User: The target is a phage virion morphogenesis protein from Aurantimonas coralicida: MPAEIEIDLRGLDKAMKRALKAGTDLRPAFRKLRTPLRKDQKDHMRAQSGPGGKWPGLSTATVEKRLKMGGRRGALTKKGKRRKSSKRKLNFMLSSSFLKGIKTRIFPTLIGIRAIGDVAALHQGGGKVGGGVTVPQREFLWISDPLFARALRTFAKHLASAFEGKRL
The starting minibinder is: RRRYATVFLPLNAEESLKIMKLFFRLRVSDAKASAKSEDDEKERELAIEYLEEYLEKQKEVEKEELKEIEEFLKDDDDDDDDDDD

Backbone model:
Amino acid sequence: MPAEIEIDLRGLDKAMKRALKAGTDLRPAFRKLRTPLRKDQKDHMRAQSGPGGKWPGLSTATVEKRLKMGGRRGALTKKGKRRKSSKRKLNFMLSSSFLKGIKTRIFPTLIGIRAIGDVAALHQGGGKVGGGVTVPQREFLWISDPLFARALRTFAKHLASAFEGKRL
Amino acid sequence: RRRYATVFLPLNAEESLKIMKLFFRLRVSDAKASAKSEDDEKERELAIEYLEEYLEKQKEVEKEELKEIEEFLKDDDDDDDDDDD
Repeated sequence: MPAEIEIDLRGLDKAMKRALKAGTDLRPAFRKLRTPLRKDQKDHMRAQSGPGGKWPGLSTATVEKRLKMGGRRGALTKKGKRRKSSKRKLNFMLSSSFLKGIKTRIFPTLIGIRAIGDVAALHQGGGKVGGGVTVPQREFLWISDPLFARALRTFAKHLASAFEGKRL
Repeated sequence: RRRYATVFLPLNAEESLKIMKLFFRLRVSDAKASAKSEDDEKERELAIEYLEEYLEKQKEVEKEELKEIEEFLKDDDDDDDDDDD
């Protein structure tokens, strides 16, 4: 007698229930993405680039002011000599305290990234400040194409693992 | 009080729905292509029922999530620092 293939609807029902729960709760997948996501933001800041390319540079007035300043952000020593590393101090948002202020929060269907502070908000969106000065947009919170592709693979694996009854 | 920039990763509710719809459609399509029996039709019907339940449950999850997102964003509205003045 030929072998009869019988569909196990009870097993399929359980597998689909697991997939349903996993699809309405993506937090395990987002937890796996948290570290790559933070690295992606740091890479944007190191590259000084937004989704459309390199950020606008400092205004001429700002560069001239910083070239004359002392201290951490200034280009001059206390004796008024030009620091060898003054070019690095003209870069935006590279301080370790700013990077530590980038927080993530995981929700069932999305992950949020925020950077705390008026300076972060101003650069992310651009805008006007006192005296009619316009600060150009320097978008630092954004998702690279490679990270987005990784997220989709991670999400698909999360669903497939749940369906197969594997640990998430 | 503080102000901040916020961005959300694009795997939001809409992207979840697209992937879940594809996932269930692939299962339904596979069953239909592999065999033409009463048991395969029952498998297809079960997959359709779970897709419908997913869509309903996703709306509930998005509602509750929106409340949590609003709480997450609320500190920005109430926490002004006037040092710039």
Where do they meet?

Reply: A binder strand pairs with the target's backbone at Ile111, Ile113 and Ala115. The binder's first helix covers target Phe155, Leu159 and Phe163, while its second runs past target Met16, Leu20 and Phe107. Every structure and binding effect here is computed, not measured.

User: What does p.Thr6His + p.Leu9Phe + p.Ile19Val do to the binder?

Reply: It is predicted to be tolerated, with no clear change, so the baseline stays. Phe9 keeps leucine's contacts and adds target Phe148 and Ala151. However, His6 only grazes target Arg114, which threonine rested against, and Val19 trades target Phe155 for Leu159. Gains and losses may cancel.

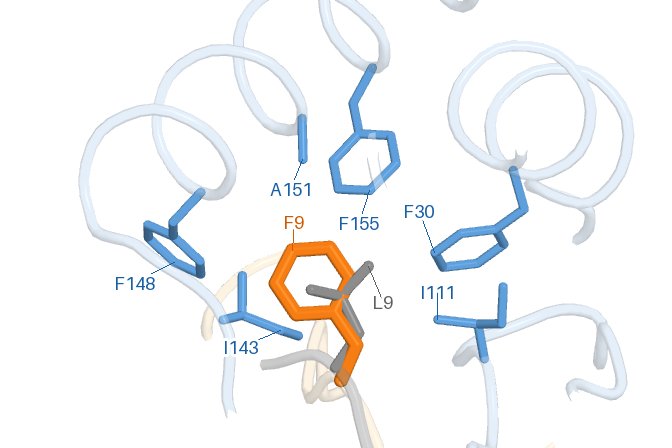
The p.Leu9Phe swap near target Phe30, Phe148 and Ala151, with old side chain gray, new orange and target residues blue. The close-ups each come from a single predicted structure, whose polar contacts are dashed; a bond that most other predictions lack is treated as absent in the text.

User: And p.Ser16Trp + p.Gln58Glu?

Reply: That candidate scores far below the baseline, with no reliable placement on the target. Ser16 only brushes target Leu26, and Gln58 skims target Gly23, Thr24 and Thr109. Tryptophan's bulk or glutamate's charge might fit poorly, but no new contacts are available to tell.

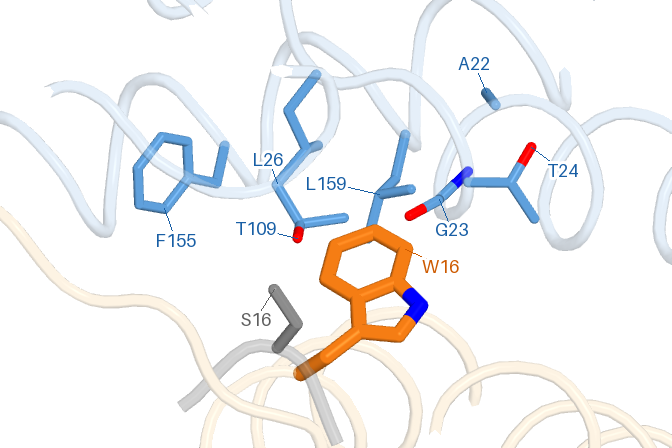
The p.Ser16Trp swap beside target Leu26, Phe155 and Leu159.

User: How about p.Lys42Glu + p.Glu65Asp?

Reply: The model finds it less likely to bind and gives no dependable pose. Baseline Lys42 lies against target Leu9, and Glu65 hydrogen-bonds to target Thr109, including its backbone. The shorter aspartate may not reach, though the charge reversal at 42 could also matter.

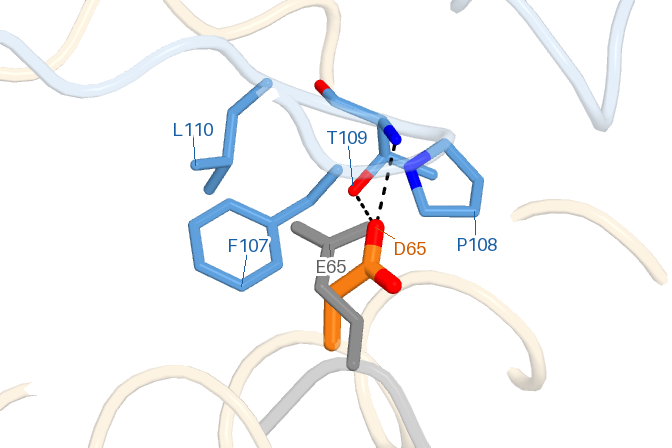
The p.Glu65Asp swap next to target Pro108 and Thr109.

User: What follows from p.Ala5Tyr + p.Leu11Ile + p.Phe23Leu?

Reply: The modelled interaction gets weaker. Tyr5 adds target Ala121, and Ile11 adds target Phe30 and Phe148. But where Phe23 sits against target Ala160 and Phe163, leucine hardly reaches the surface. Losing that ring may outweigh the additions.

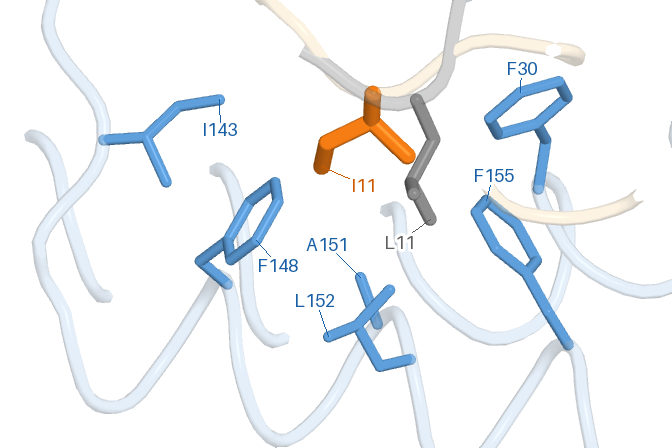
The p.Leu11Ile swap among target Phe30, Phe148 and Phe155.

User: And p.Leu9Phe + p.Tyr54Gln?

Reply: This is predicted to be very damaging, leaving no trustworthy pose. Phe9 is tolerated in the first candidate, so suspicion falls on Gln54. It removes a ring lying across target Leu20, Gly23 and Thr24, a patch that polar glutamine probably covers poorly.

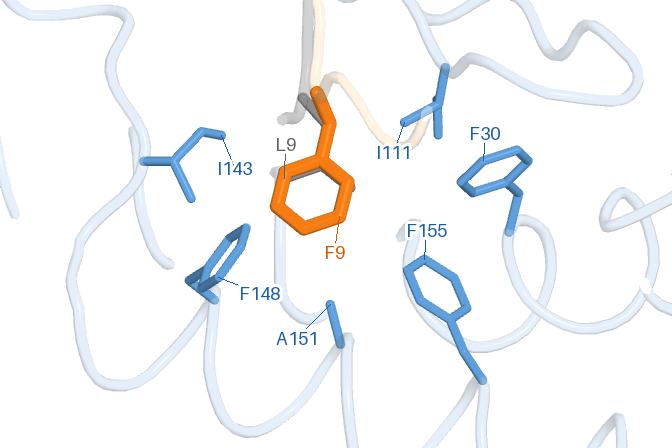
The p.Leu9Phe swap amid target Phe30, Ile111 and Ile143.

User: What about p.Val7Ala + p.Phe72Trp?

Reply: It scores above the baseline and replaces it. Trp72 keeps phenylalanine's contacts with target Arg105, Phe107 and Arg114, and extends to Gly112 and Ile113. Ala7 gives up packing against target Ile113 but retains the backbone hydrogen bond. Binder Glu53 also gains a salt bridge to target Lys17. The broader ring plausibly covers the target strand better, though neither swap is tested alone.

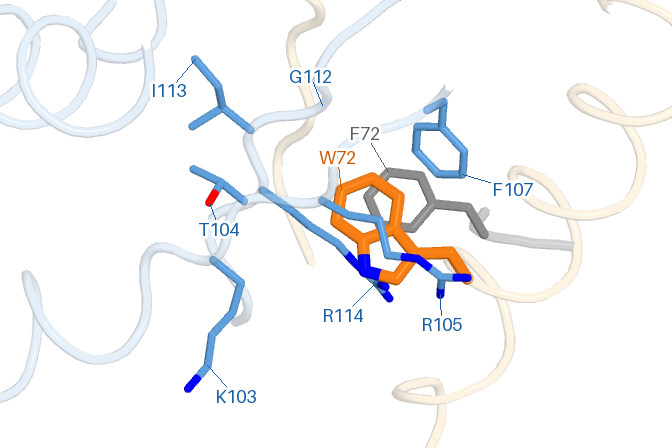
The p.Phe72Trp swap by target Arg105, Phe107 and Arg114.

User: From there, p.Phe23Tyr + p.Leu73Tyr?

Reply: Binding becomes less likely, by the model. Phe23 nestles among target Ala19, Leu159, Ala160 and Phe163, whereas Tyr23 merely brushes Ala160. Its hydroxyl may be unwelcome in such nonpolar surroundings. Tyr73 also loses leucine's backbone hydrogen bond to target Arg114.

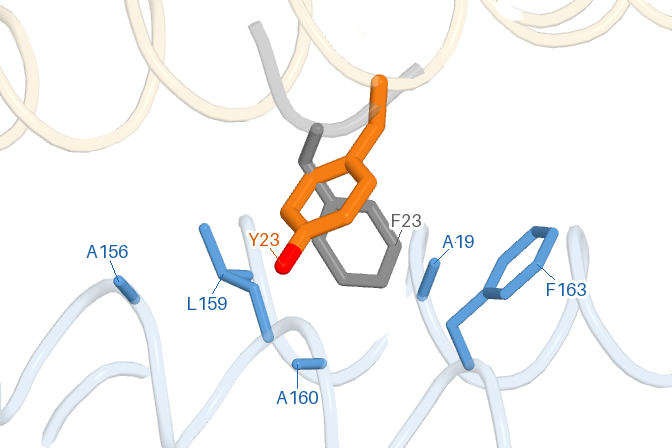
The p.Phe23Tyr swap facing target Leu159, Ala160 and Phe163.

User: How does p.Tyr4Gln + p.Arg27Lys + p.Val61Lys fare?

Reply: It is predicted to be advantageous, and all three swaps join the baseline. Tyr4 simply leans on target Arg114 and Ile116; Gln4 keeps Ile116 and hydrogen-bonds to Arg114. Lys27 still meets target Met16 and Phe163, and Lys61 still meets target Pro108. Binder Leu11 gains a backbone bond to target Thr109. The added hydrogen bonds may explain the improvement.

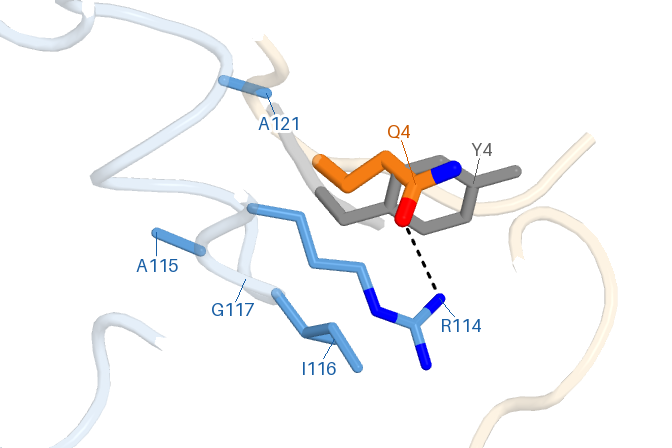
The p.Tyr4Gln swap alongside target Arg114 and Ile116.

User: And p.Lys32Phe + p.Tyr54Phe?

Reply: The modelled interaction gets stronger, making this the baseline. Phe54 still covers target Leu20, Gly23 and Thr24, without tyrosine's hydrogen bond to the Gly23 backbone. Neither residue at 32 touches the target consistently. The contacts don't explain the gain, but they suggest that 54 needs its ring more than its hydroxyl.

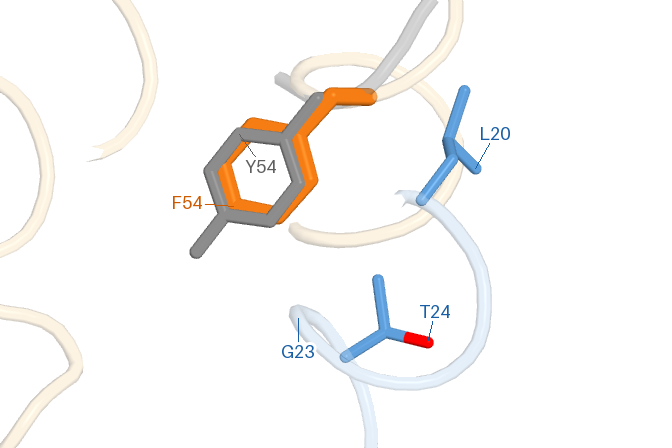
The p.Tyr54Phe swap over target Leu20, Gly23 and Thr24.

User: What happens with p.Ile19Leu + p.Ala31Arg + p.Tyr50Lys?

Reply: It scores far below the baseline. Leu19 loosens isoleucine's packing against target Leu152 and Phe155. Lys50 turns tyrosine's hydrogen bond with target Asp13 into a salt bridge, but leaves Met16. Arg31 keeps target Leu12 and adds Ile7. The new charge pair apparently cannot offset the lost nonpolar packing.

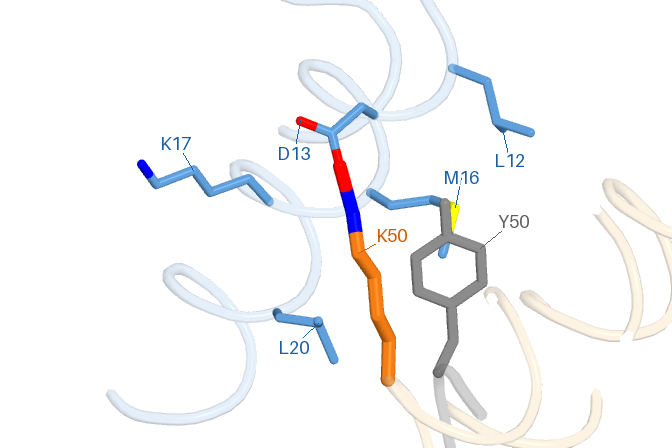
The p.Tyr50Lys swap near target Asp13 and Met16.

User: And p.Ile19Leu + p.Phe23Ile?

Reply: By the model, it is much less likely to bind. Leu19 keeps target Phe155 but exchanges Leu152 for Leu159. Ile23 holds target Ala160 and Phe163 while losing Ala19 and Leu159. Both swaps stay hydrophobic, so shape probably matters here.

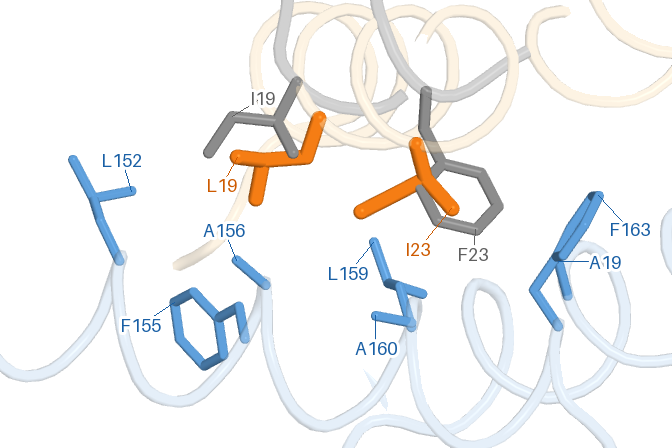
The p.Phe23Ile and p.Ile19Leu swaps near target Leu152, Phe155 and Phe163.

User: What about p.Thr6Tyr + p.Glu68Arg + p.Asp83Lys?

Reply: Predicted binding weakens sharply. Tyr6 settles against target Arg114, which threonine only skims, and Arg68 keeps glutamate's contact with target Phe107. Lys83 loses aspartate's faint touch on target Arg34. Elsewhere, binder Leu11 leaves target Phe30 and Ala151. Added positive charge may suit this arginine-bearing face poorly.

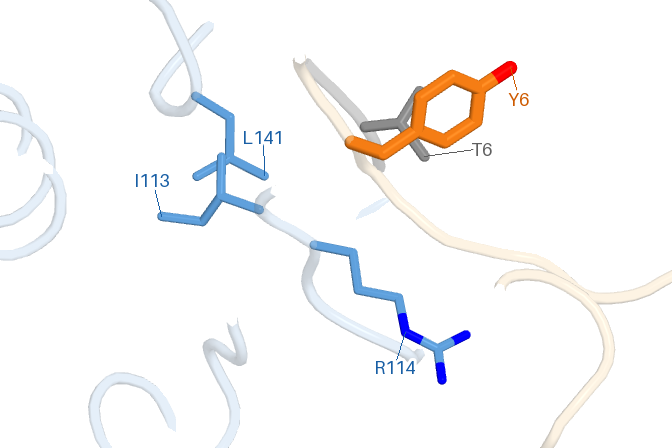
The p.Thr6Tyr swap near target Ile113, Arg114 and Leu141.

User: And just p.Thr6Tyr + p.Glu68Arg?

Reply: That also scores far below the baseline, so the drop does not require Lys83. Tyr6 and Arg68 make the same contacts as before, while binder Leu11 again loses target Ala151, and binder Glu15 loses target Leu152. Either bulk at 6 or charge at 68 could be unsettling the fit.

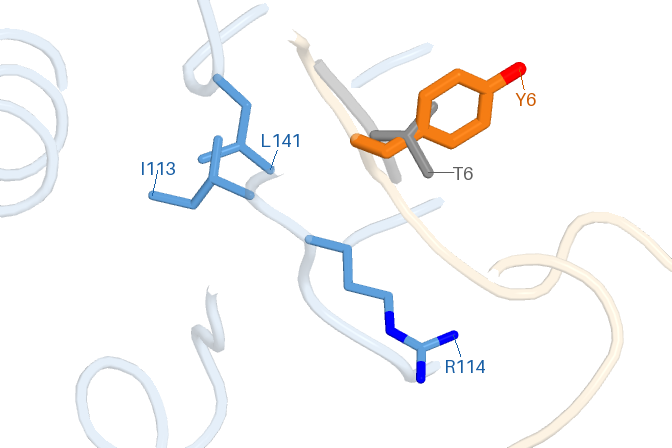
The p.Thr6Tyr swap beside target Arg114 and Leu141.

User: What does p.Ala5Gly + p.Leu46Asn + p.Glu68Gly do?

Reply: The predicted damage is large, and the binder shifts. Gly5 loses alanine's backbone bond to target Ala115 and its packing on Ala120, Gln124 and Phe140. Asn46 drops a faint contact with target Leu12, and Gly68 scarcely meets target Phe107. Binder Arg3 and Gln4 lose their hydrogen bonds too. Glycine's flexibility may loosen both strand and helix.

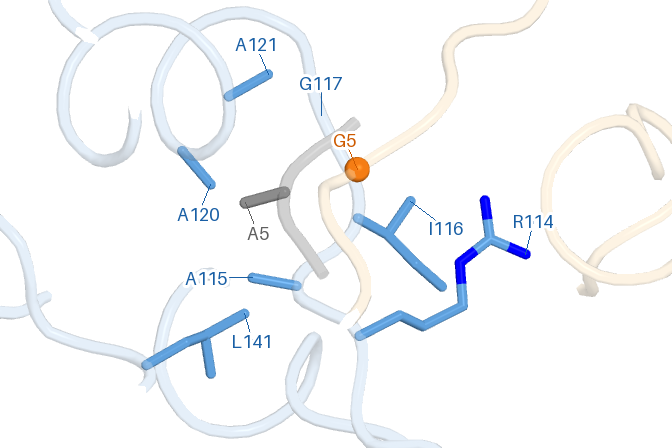
The p.Ala5Gly swap by target Ala115, Gly117 and Ala120.

User: And p.Ala35Ser + p.Asp39Ile?

Reply: The modelled interaction gets much weaker. Ala35 only grazes target Ile7, and Ser35, Asp39 and Ile39 have no lasting target contacts. Farther away, binder Leu11 loses target Phe30 and Ala151. The local contacts don't account for so large a drop.

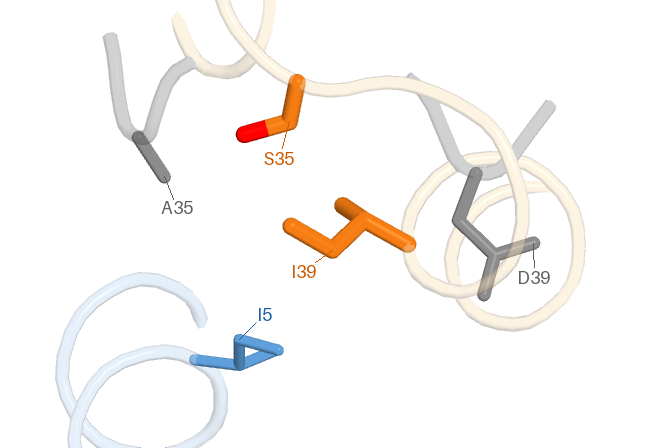
The p.Asp39Ile and p.Ala35Ser swaps with target Ile5, the old binder overlaid on the new pose.

User: Which design comes out best overall?

Reply: The one carrying p.Tyr4Gln + p.Val7Ala + p.Arg27Lys + p.Lys32Phe + p.Tyr54Phe + p.Val61Lys + p.Phe72Trp. It scores far above the start, with a confidently predicted interface.

Its sequence is: RRRQATAFLPLNAEESLKIMKLFFRLKVSDAFASAKSEDDEKERELAIEYLEEFLEKQKEKEKEELKEIEEWLKDDDDDDDDDDD

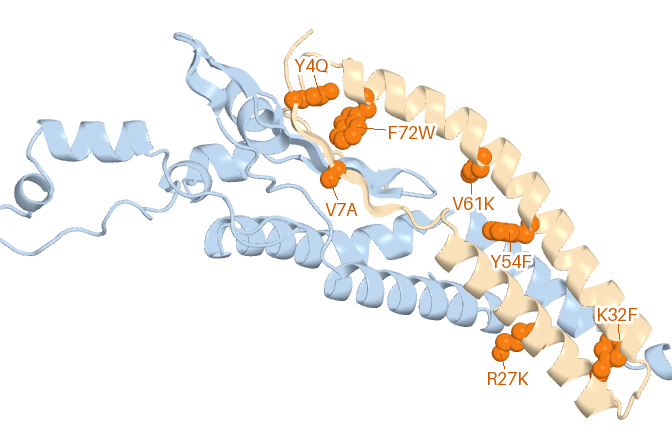
The final complex, with the target pale blue, the binder pale orange and side chains differing from the start as orange spheres.

User: So what does this target want from a binder?

Reply: The predictions favor a strand paired with the target's, with small residues at binder positions 5 and 7, and glutamine at 4 bonding to target Arg114. They favor hydrophobic side chains at binder 9, 11, 19 and 23 against the target surface running from Phe148 to Phe163, particularly Ile19 and Phe23.

On the binder's second helix, they favor rings: Tyr50 at target Asp13 and Met16, Phe54 over target Leu20 and Gly23, and Trp72 between target Phe107 and Arg114. Binder Glu65 supplies hydrogen bonds to target Thr109, and the acidic tail pairs with target Arg34, Arg38 and Arg114.

They disfavor candidates that replace Phe23, remove the rings at 50 or 54, shorten Glu65, put glycine in the strand or combine Tyr6 with Arg68. Because the swaps come in groups, each single-position preference remains an inference.